# Editing an antibody Fv against a DUF4873 protein

The target is a DUF4873 domain-containing protein from Actinomycetes.

Target sequence: MSAPTTPDTPNTTPVVHEPGESYDGPALVGGVEVRVRLRGHFQPIDGLFHWWGRVAADDSLDDGRSGSVVTLRTAYGEAPARLSDRDPWGRFRVSGTGRPPF

Starting Fv, numbered sequentially along each chain: VH: EVQLLESGGGLVQPGGSLRLSCAASGFTFGLYRMSWVRQAPGKGLEWVSSISSNGGPTYYADSVKGRFTISRDNSKNTLYLQMNSLRAEDTAVYYCARERVFKTPSDSALDVWGQGTTVTVSS VL: QAVLTQPASLSASPGASASLTCTLRSGLNVGNYSIYWYQQKPGSPPQYLLRYASDSDKQQGSGVPSRFSGSKDASANAGILLISGLQSEDEADYYCMIYRNNRSVFGGGTKLTVL

A model of the two together, with the target as the first chain:
């Protein structure tokens, strides 16, 4: 089955979300619901949007996740994200390139 | 506590319509893709429909495509299934289910289920 | 041909192990799919048990005992749910599932009886 059409979808979806430079709110990080604080901007040198931030501490996110790539999803989108540099309070640094999840 | 609670089931004649609702609580509803799964009496599970977290892309089983419409209202934490042109074979318990995505968007489980609401299509 | 095939029933003794199979149809390769497992007791909704893609890529559902585990048998093109140390409360219907083409595809289910 190919991707279905959405013929019965309400016309309430015409508002297109524009990528922001920052986001502070809930997200799914590797399937774990946590709060994140994200920032980003376009870098002309490589032609990519770069984004980064911090993931609130959660017992379901352990030290074994450092260096891994996970899906980060917000209400505005999702993107691959690399987790790194867990601080003493258990918060991971997160980063990615390309279209941001916010 | 994460909860999903379906409502709107009942007895309806063939050709009739029903609208099912699923109230969500205990999680940030707008982050999750959601699905409807049904189970006819004495039968197995059949996926019916799914909807993206923001309400954009929707998907339907061939058996219901063109007759059922999935939708959501993230401001009310509610998932809906509008069922039109109902047939006897649509008789089932309808479950609301939350999708959990793993490594990629194409790697997802139905990790939380509601208690179900019963739809009976009979003359 | 069904996408996923499960035996209709299986019996095993308390304390023993049960191995429930979920066979993908020809043309699909079990190595390319995560296999999801669900338990359903009479009168209750299904409950997510676990996901298995590989030994390094698996996930146990919340509160699911470690005696439930997943694996794959590549030669049989099948996912496997192993339940060790069977208890009477394990008597239930068990469904496998794969996610394919934006759809959740279920097997027909296996009724496990603990005698």

Every structure and binding effect here is a computer prediction, not a measurement.

## The heavy-chain loops

Trial 1. Heavy-chain Arg33 in CDR-H1 lies near the like-charged target Arg73, while heavy-chain Pro57 makes no lasting contact. Say we introduce R33D and P57T: gain, loss, or no real change?

Result: A predicted gain, and both edits are carried forward. The new aspartate forms a salt bridge with target Arg73, while the threonine stays unengaged. Turning repulsion into attraction is the likely reason, though neither edit is tested alone.

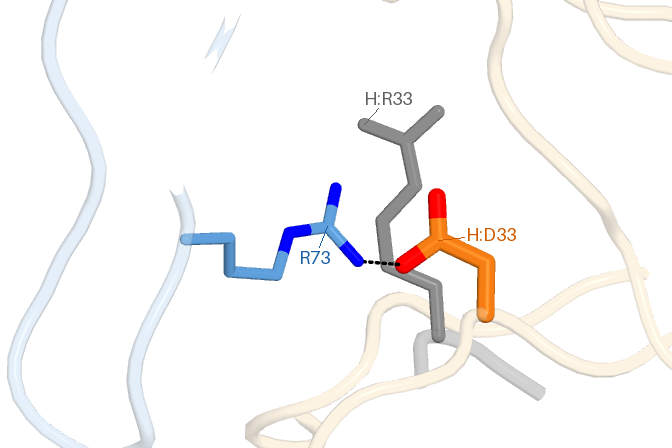
Heavy-chain R33D beside target Arg73, with the old side chain gray, the new one orange and target residues blue. In every panel, a dashed line is a polar contact in that particular model; only those that persist from model to model count as bonds in the text.

Trial 2. Heavy-chain Leu31 rests against target Pro26, Ala27, Leu28, Glu33 and Thr74, and its backbone hydrogen-bonds to Arg73. How does L31I alter recognition?

Result: Predicted recognition worsens. The binder shifts, and isoleucine trades target Pro26 for Ala75. Branching closer to the backbone may fit less well in this pose.

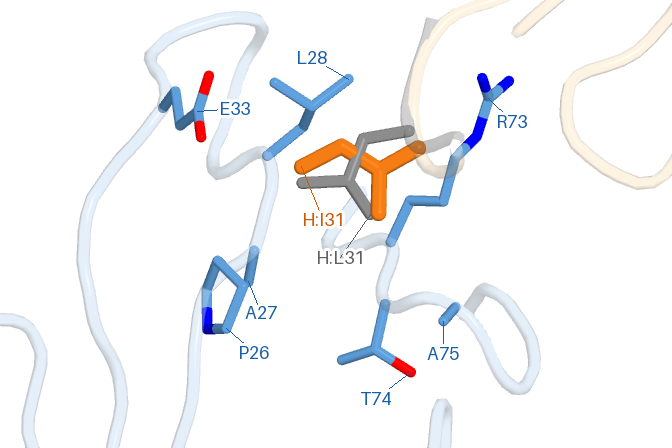
Heavy-chain L31I among target Pro26 to Leu28, Glu33 and Arg73 to Ala75.

Trial 3. Heavy-chain Thr28 hydrogen-bonds to target Glu33, and heavy-chain Asp33 pairs with target Arg73. Would T28K with D33W strengthen the grip?

Result: No, the predicted grip is far weaker. No reliable pose emerges, so new contacts cannot be read. Removing two well-matched polar side chains at once is a plausible cause.

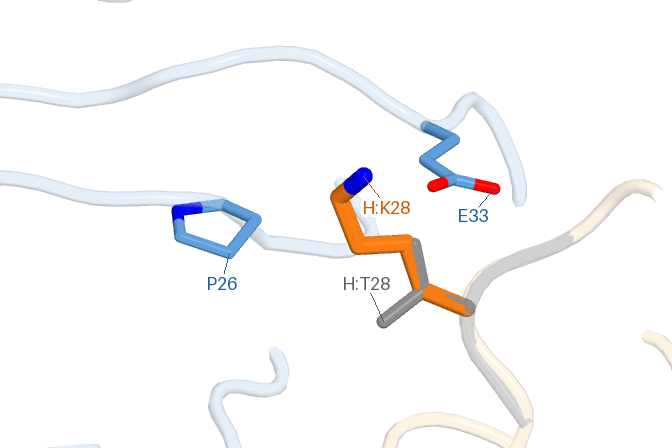
Heavy-chain T28K with target Pro26 and Glu33, the old binder laid onto the new pose.

Trial 4. Heavy-chain Ser53 in CDR-H2 only grazes target Arg73. What is expected of S53E relative to the best design so far?

Result: Binding is likely much impaired. Glutamate forms a salt bridge with target Arg73, so the contacts do not explain the loss. The pose shifts, and a longer acid may crowd an arginine already paired with heavy-chain Asp33.

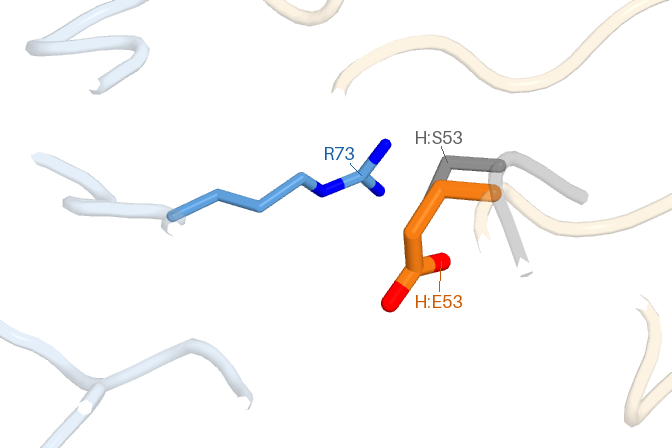
Heavy-chain S53E beside target Arg73.

Trial 5. Heavy-chain Phe27 and Pro105 brush target Glu33 and Glu78, respectively. Is F27M with P105A a neutral change?

Result: Yes, about neutral in the prediction, and neither edit is kept. Methionine still skims target Glu33, and alanine skims Thr71 and Glu78. Such marginal contacts probably contribute little.

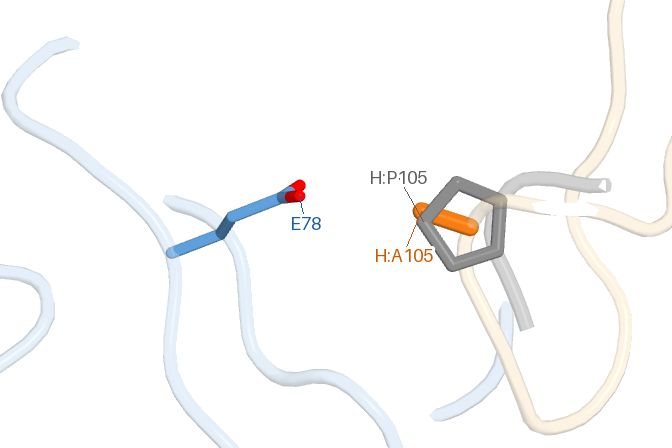
Heavy-chain P105A near target Glu78.

## The light-chain CDR-L3 loop

Trial 6. Light-chain Tyr99 and Arg100 have no stable contact with the target. Say we make Y99N and R100H: gain, loss, or no real change?

Result: A computed gain, and both edits are kept. Neither new residue engages the target, but the pose shifts and heavy-chain Arg100 gains a hydrogen bond to the backbone of target Gly30. The benefit seems indirect and cannot be assigned to either edit.

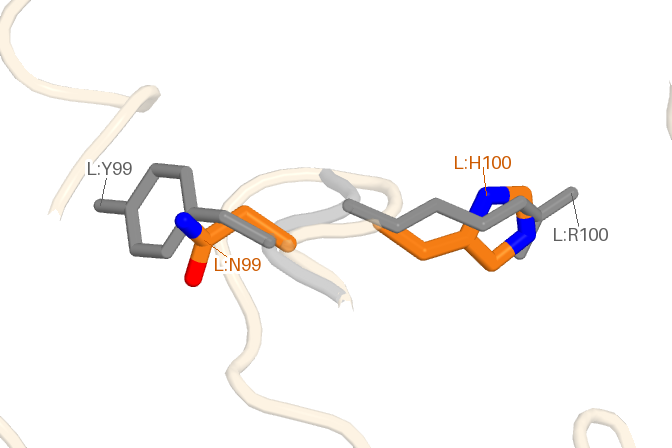
Light-chain Y99N and R100H, the old binder laid onto the new pose, with no target residue close enough to draw.

## CDR-H2, CDR-H1 and their neighbors

Trial 7. Heavy-chain Gly56 lightly touches target Pro10. How does G56L alter recognition?

Result: Predicted recognition is essentially unchanged, so glycine stays. Leucine finds no lasting partner, which probably leaves its hydrophobic surface unused.

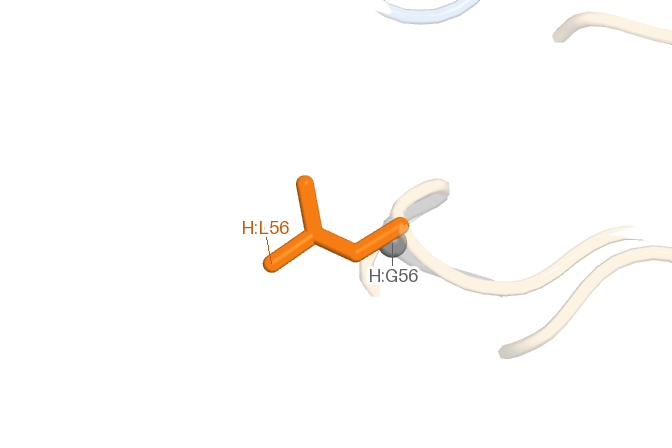
Heavy-chain G56L, the old binder laid onto the new pose, with no target residue close enough to draw.

Trial 8. Heavy-chain Thr28 hydrogen-bonds to target Glu33 through both backbone and side chain. Would T28L tighten the grip?

Result: No, the modelled grip weakens. Leucine lies against target Pro26 and Glu33, but both hydrogen bonds vanish, and heavy-chain Leu31 loses its packing on those same residues. A nonpolar contact seems a poor substitute for a hydroxyl beside a carboxylate.

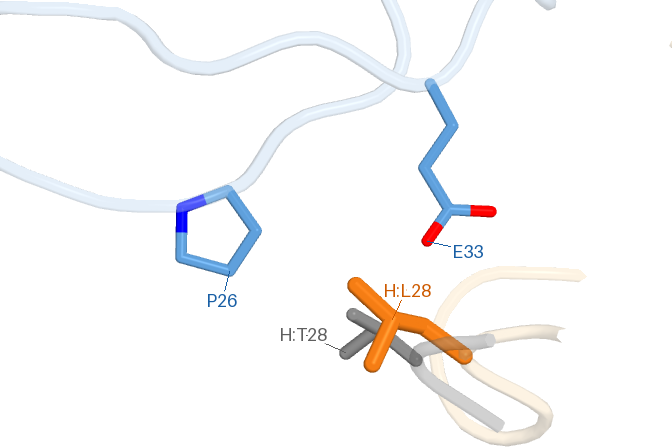
Heavy-chain T28L beside target Pro26 and Glu33.

Trial 9. Heavy-chain Gly56 still just reaches target Pro10. How should G56Y compare with the best design so far?

Result: Predicted binding is comparable, and the edit is dropped. Tyrosine contacts target Thr13 and Pro14 and hydrogen-bonds to the backbone of Val15. This N-terminal stretch may be too mobile to reward extra contacts.

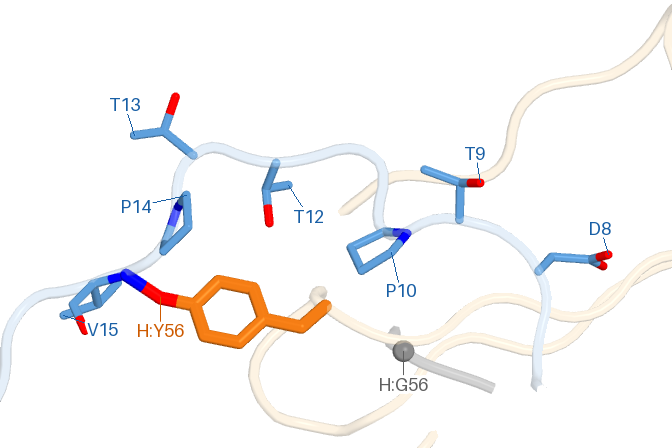
Heavy-chain G56Y with target Asp8 to Pro10 and Thr12 to Val15.

Trial 10. Heavy-chain Tyr32 leans on target Leu28 and Glu33, hydrogen-bonding to the latter, while heavy-chain Asp33 pairs with target Arg73. Is Y32H with D33K neutral?

Result: No, it is predicted to be highly detrimental. Histidine retains only target Leu28, and lysine puts a positive charge near Arg73 in place of the salt bridge. Both losses may matter, and new CDR-H2 contacts with the target's N-terminal stretch do not compensate.

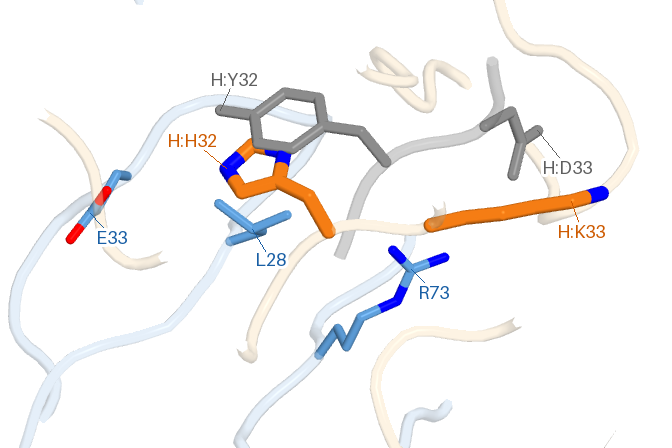
Heavy-chain Y32H and D33K with target Leu28, Glu33 and Arg73.

Trial 11. Heavy-chain Asp33 holds target Arg73, and heavy-chain Phe102 in CDR-H3 grazes target Gly30. Say we introduce D33M and F102L: gain, loss, or no real change?

Result: A large predicted loss. Leucine still grazes target Gly30, but uncharged methionine hardly meets Arg73. The missing salt bridge is the likeliest cause, though the edits are not separated and heavy-chain Arg100 also loses its bond to target Gly30.

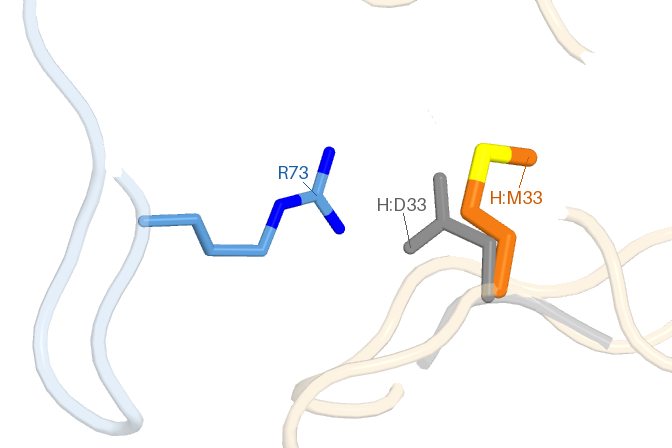
Heavy-chain D33M with target Arg73, the old binder laid onto the new pose.

Trial 12. Heavy-chain Leu31 sits on the patch around target Ala27, and heavy-chain Ser53 now hydrogen-bonds to target Arg73. How do L31F and S53Q alter recognition?

Result: Predicted recognition worsens sharply. Phenylalanine adds target Ala75, and glutamine adds packing on Arg73 and a bond to the Thr74 backbone. However, heavy-chain Thr28 and Tyr32 both lose hydrogen bonding to target Glu33, suggesting that the added bulk displaces CDR-H1.

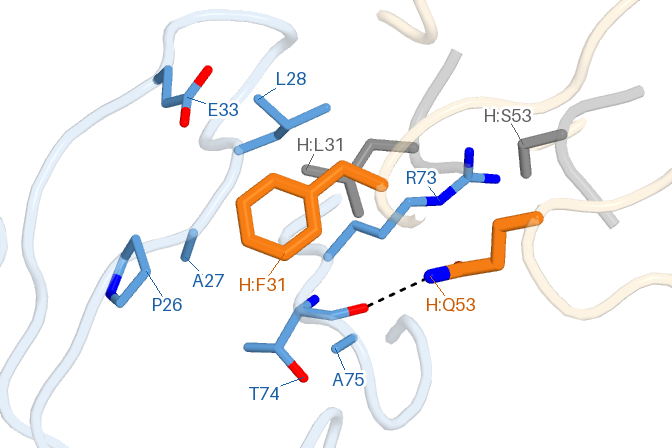
Heavy-chain L31F and S53Q among target Pro26 to Leu28, Glu33 and Arg73 to Ala75.

## CDR-H3 and CDR-H1 around target Leu28

Trial 13. Heavy-chain Val101 only skims the target loop at Gly30 and Gly31. Would V101F strengthen the grip?

Result: Yes, predicted binding strengthens, and the edit is kept. The ring settles against target Leu28, Gly30, Gly31, Thr71 and Arg73, and heavy-chain Lys103 and Pro105 gain contacts with target Thr71. Glycines leave their backbone exposed, and a flat ring probably fills space there that valine cannot. The gain comes despite heavy-chain Arg100 moving near the like-charged target Arg65.

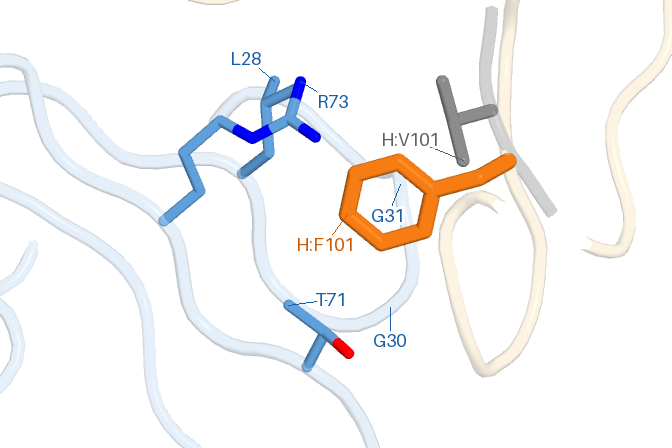
Heavy-chain V101F with target Leu28, Gly30, Gly31, Thr71 and Arg73.

Trial 14. Heavy-chain Tyr32 engages target Leu28 and Glu33, while heavy-chain Gly55 has no steady partner. What is expected of Y32V with G55Q?

Result: Binding is likely impaired relative to the best design so far. Valine merely brushes target Leu28 and Arg73, and glutamine reaches target Asn11. Losing tyrosine's packing and hydrogen bond probably dominates, although the paired edits leave that unproven.

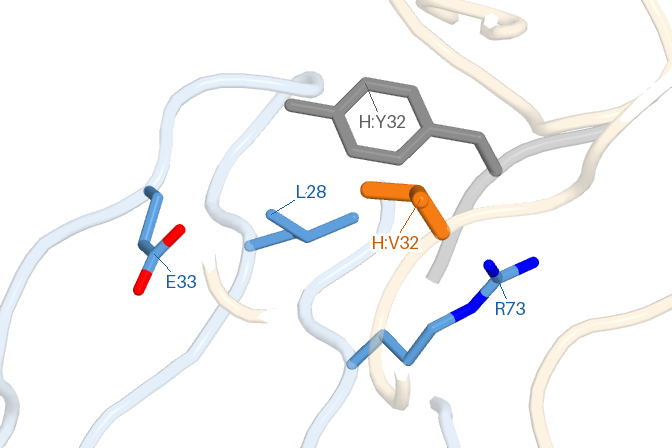
Heavy-chain Y32V with target Leu28, Glu33 and Arg73.

Trial 15. Heavy-chain Leu31 still covers target Pro26 to Leu28, Glu33 and Thr74. Is L31I neutral in the best design so far?

Result: Yes, roughly neutral as modelled, and leucine stays. Isoleucine again adds target Ala75, but unlike in trial 2 it keeps Pro26. The cost of an edit apparently depends on the pose set by the rest of the binder.

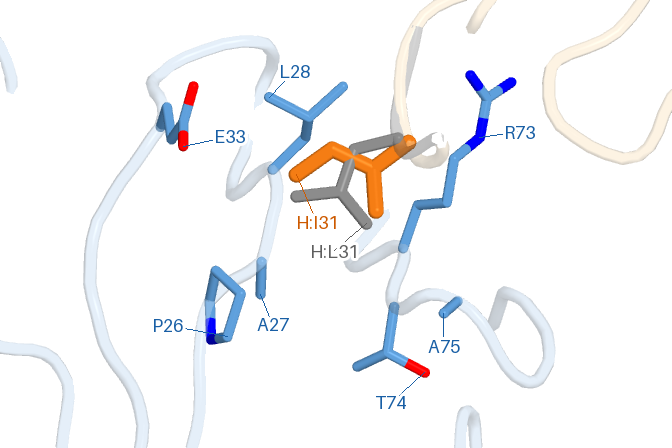
Heavy-chain L31I among target Pro26 to Leu28, Glu33 and Arg73 to Ala75, the old binder laid onto the new pose.

Trial 16. Heavy-chain Leu31 occupies that same largely nonpolar patch. Say we make L31H: gain, loss, or no real change?

Result: A large predicted loss. The pose is too uncertain to assign contacts, but a polar ring plausibly suits this patch much less than an aliphatic side chain does.

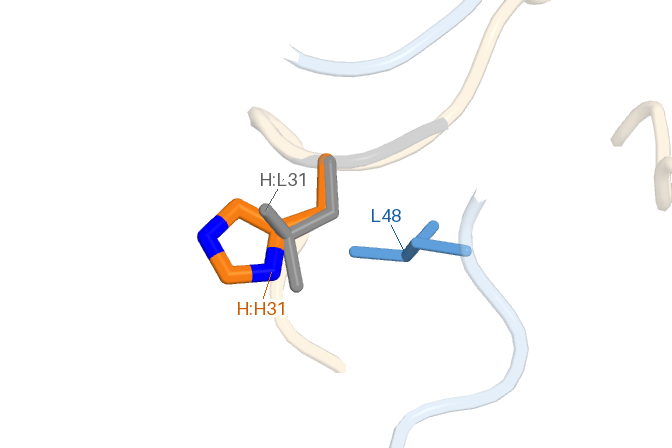
Heavy-chain L31H with target Leu48, the old binder laid onto the new pose.

## The whole interface

The best design overall comes from trial 13 and carries heavy-chain R33D, P57T and V101F with light-chain Y99N and R100H. It is predicted to bind far better than the start, with a confidently modelled interface.

Final Fv: VH: EVQLLESGGGLVQPGGSLRLSCAASGFTFGLYDMSWVRQAPGKGLEWVSSISSNGGTTYYADSVKGRFTISRDNSKNTLYLQMNSLRAEDTAVYYCARERFFKTPSDSALDVWGQGTTVTVSS VL: QAVLTQPASLSASPGASASLTCTLRSGLNVGNYSIYWYQQKPGSPPQYLLRYASDSDKQQGSGVPSRFSGSKDASANAGILLISGLQSEDEADYYCMINHNNRSVFGGGTKLTVL

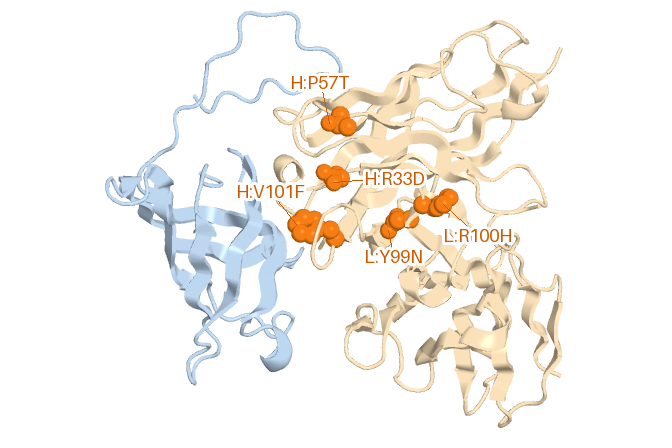
The final complex, with the target pale blue, the binder pale orange and side chains that differ from the start as orange spheres.

The predictions favor an interface carried by heavy-chain CDR-H1 and CDR-H3. Target Arg73 is best met by an acid at heavy-chain position 33, and target Glu33 by the hydroxyls of heavy-chain Thr28 and Tyr32. Heavy-chain position 31 suits an aliphatic residue, most dependably leucine, against the target strand from Pro26 to Leu28. Heavy-chain position 101 suits an aromatic ring over target Gly30 and Gly31, while heavy-chain Lys103 holds target Thr71 through its backbone.

The predictions disfavor leucine at heavy-chain position 28, histidine at 31 and glutamate at 53, where a small serine looks safest. Paired edits also argue against giving up heavy-chain Tyr32 or Asp33. Reaching for the target's N-terminal stretch brings no clear benefit, and new contacts are a poor trade when they disturb the bonds to target Glu33 and Arg73.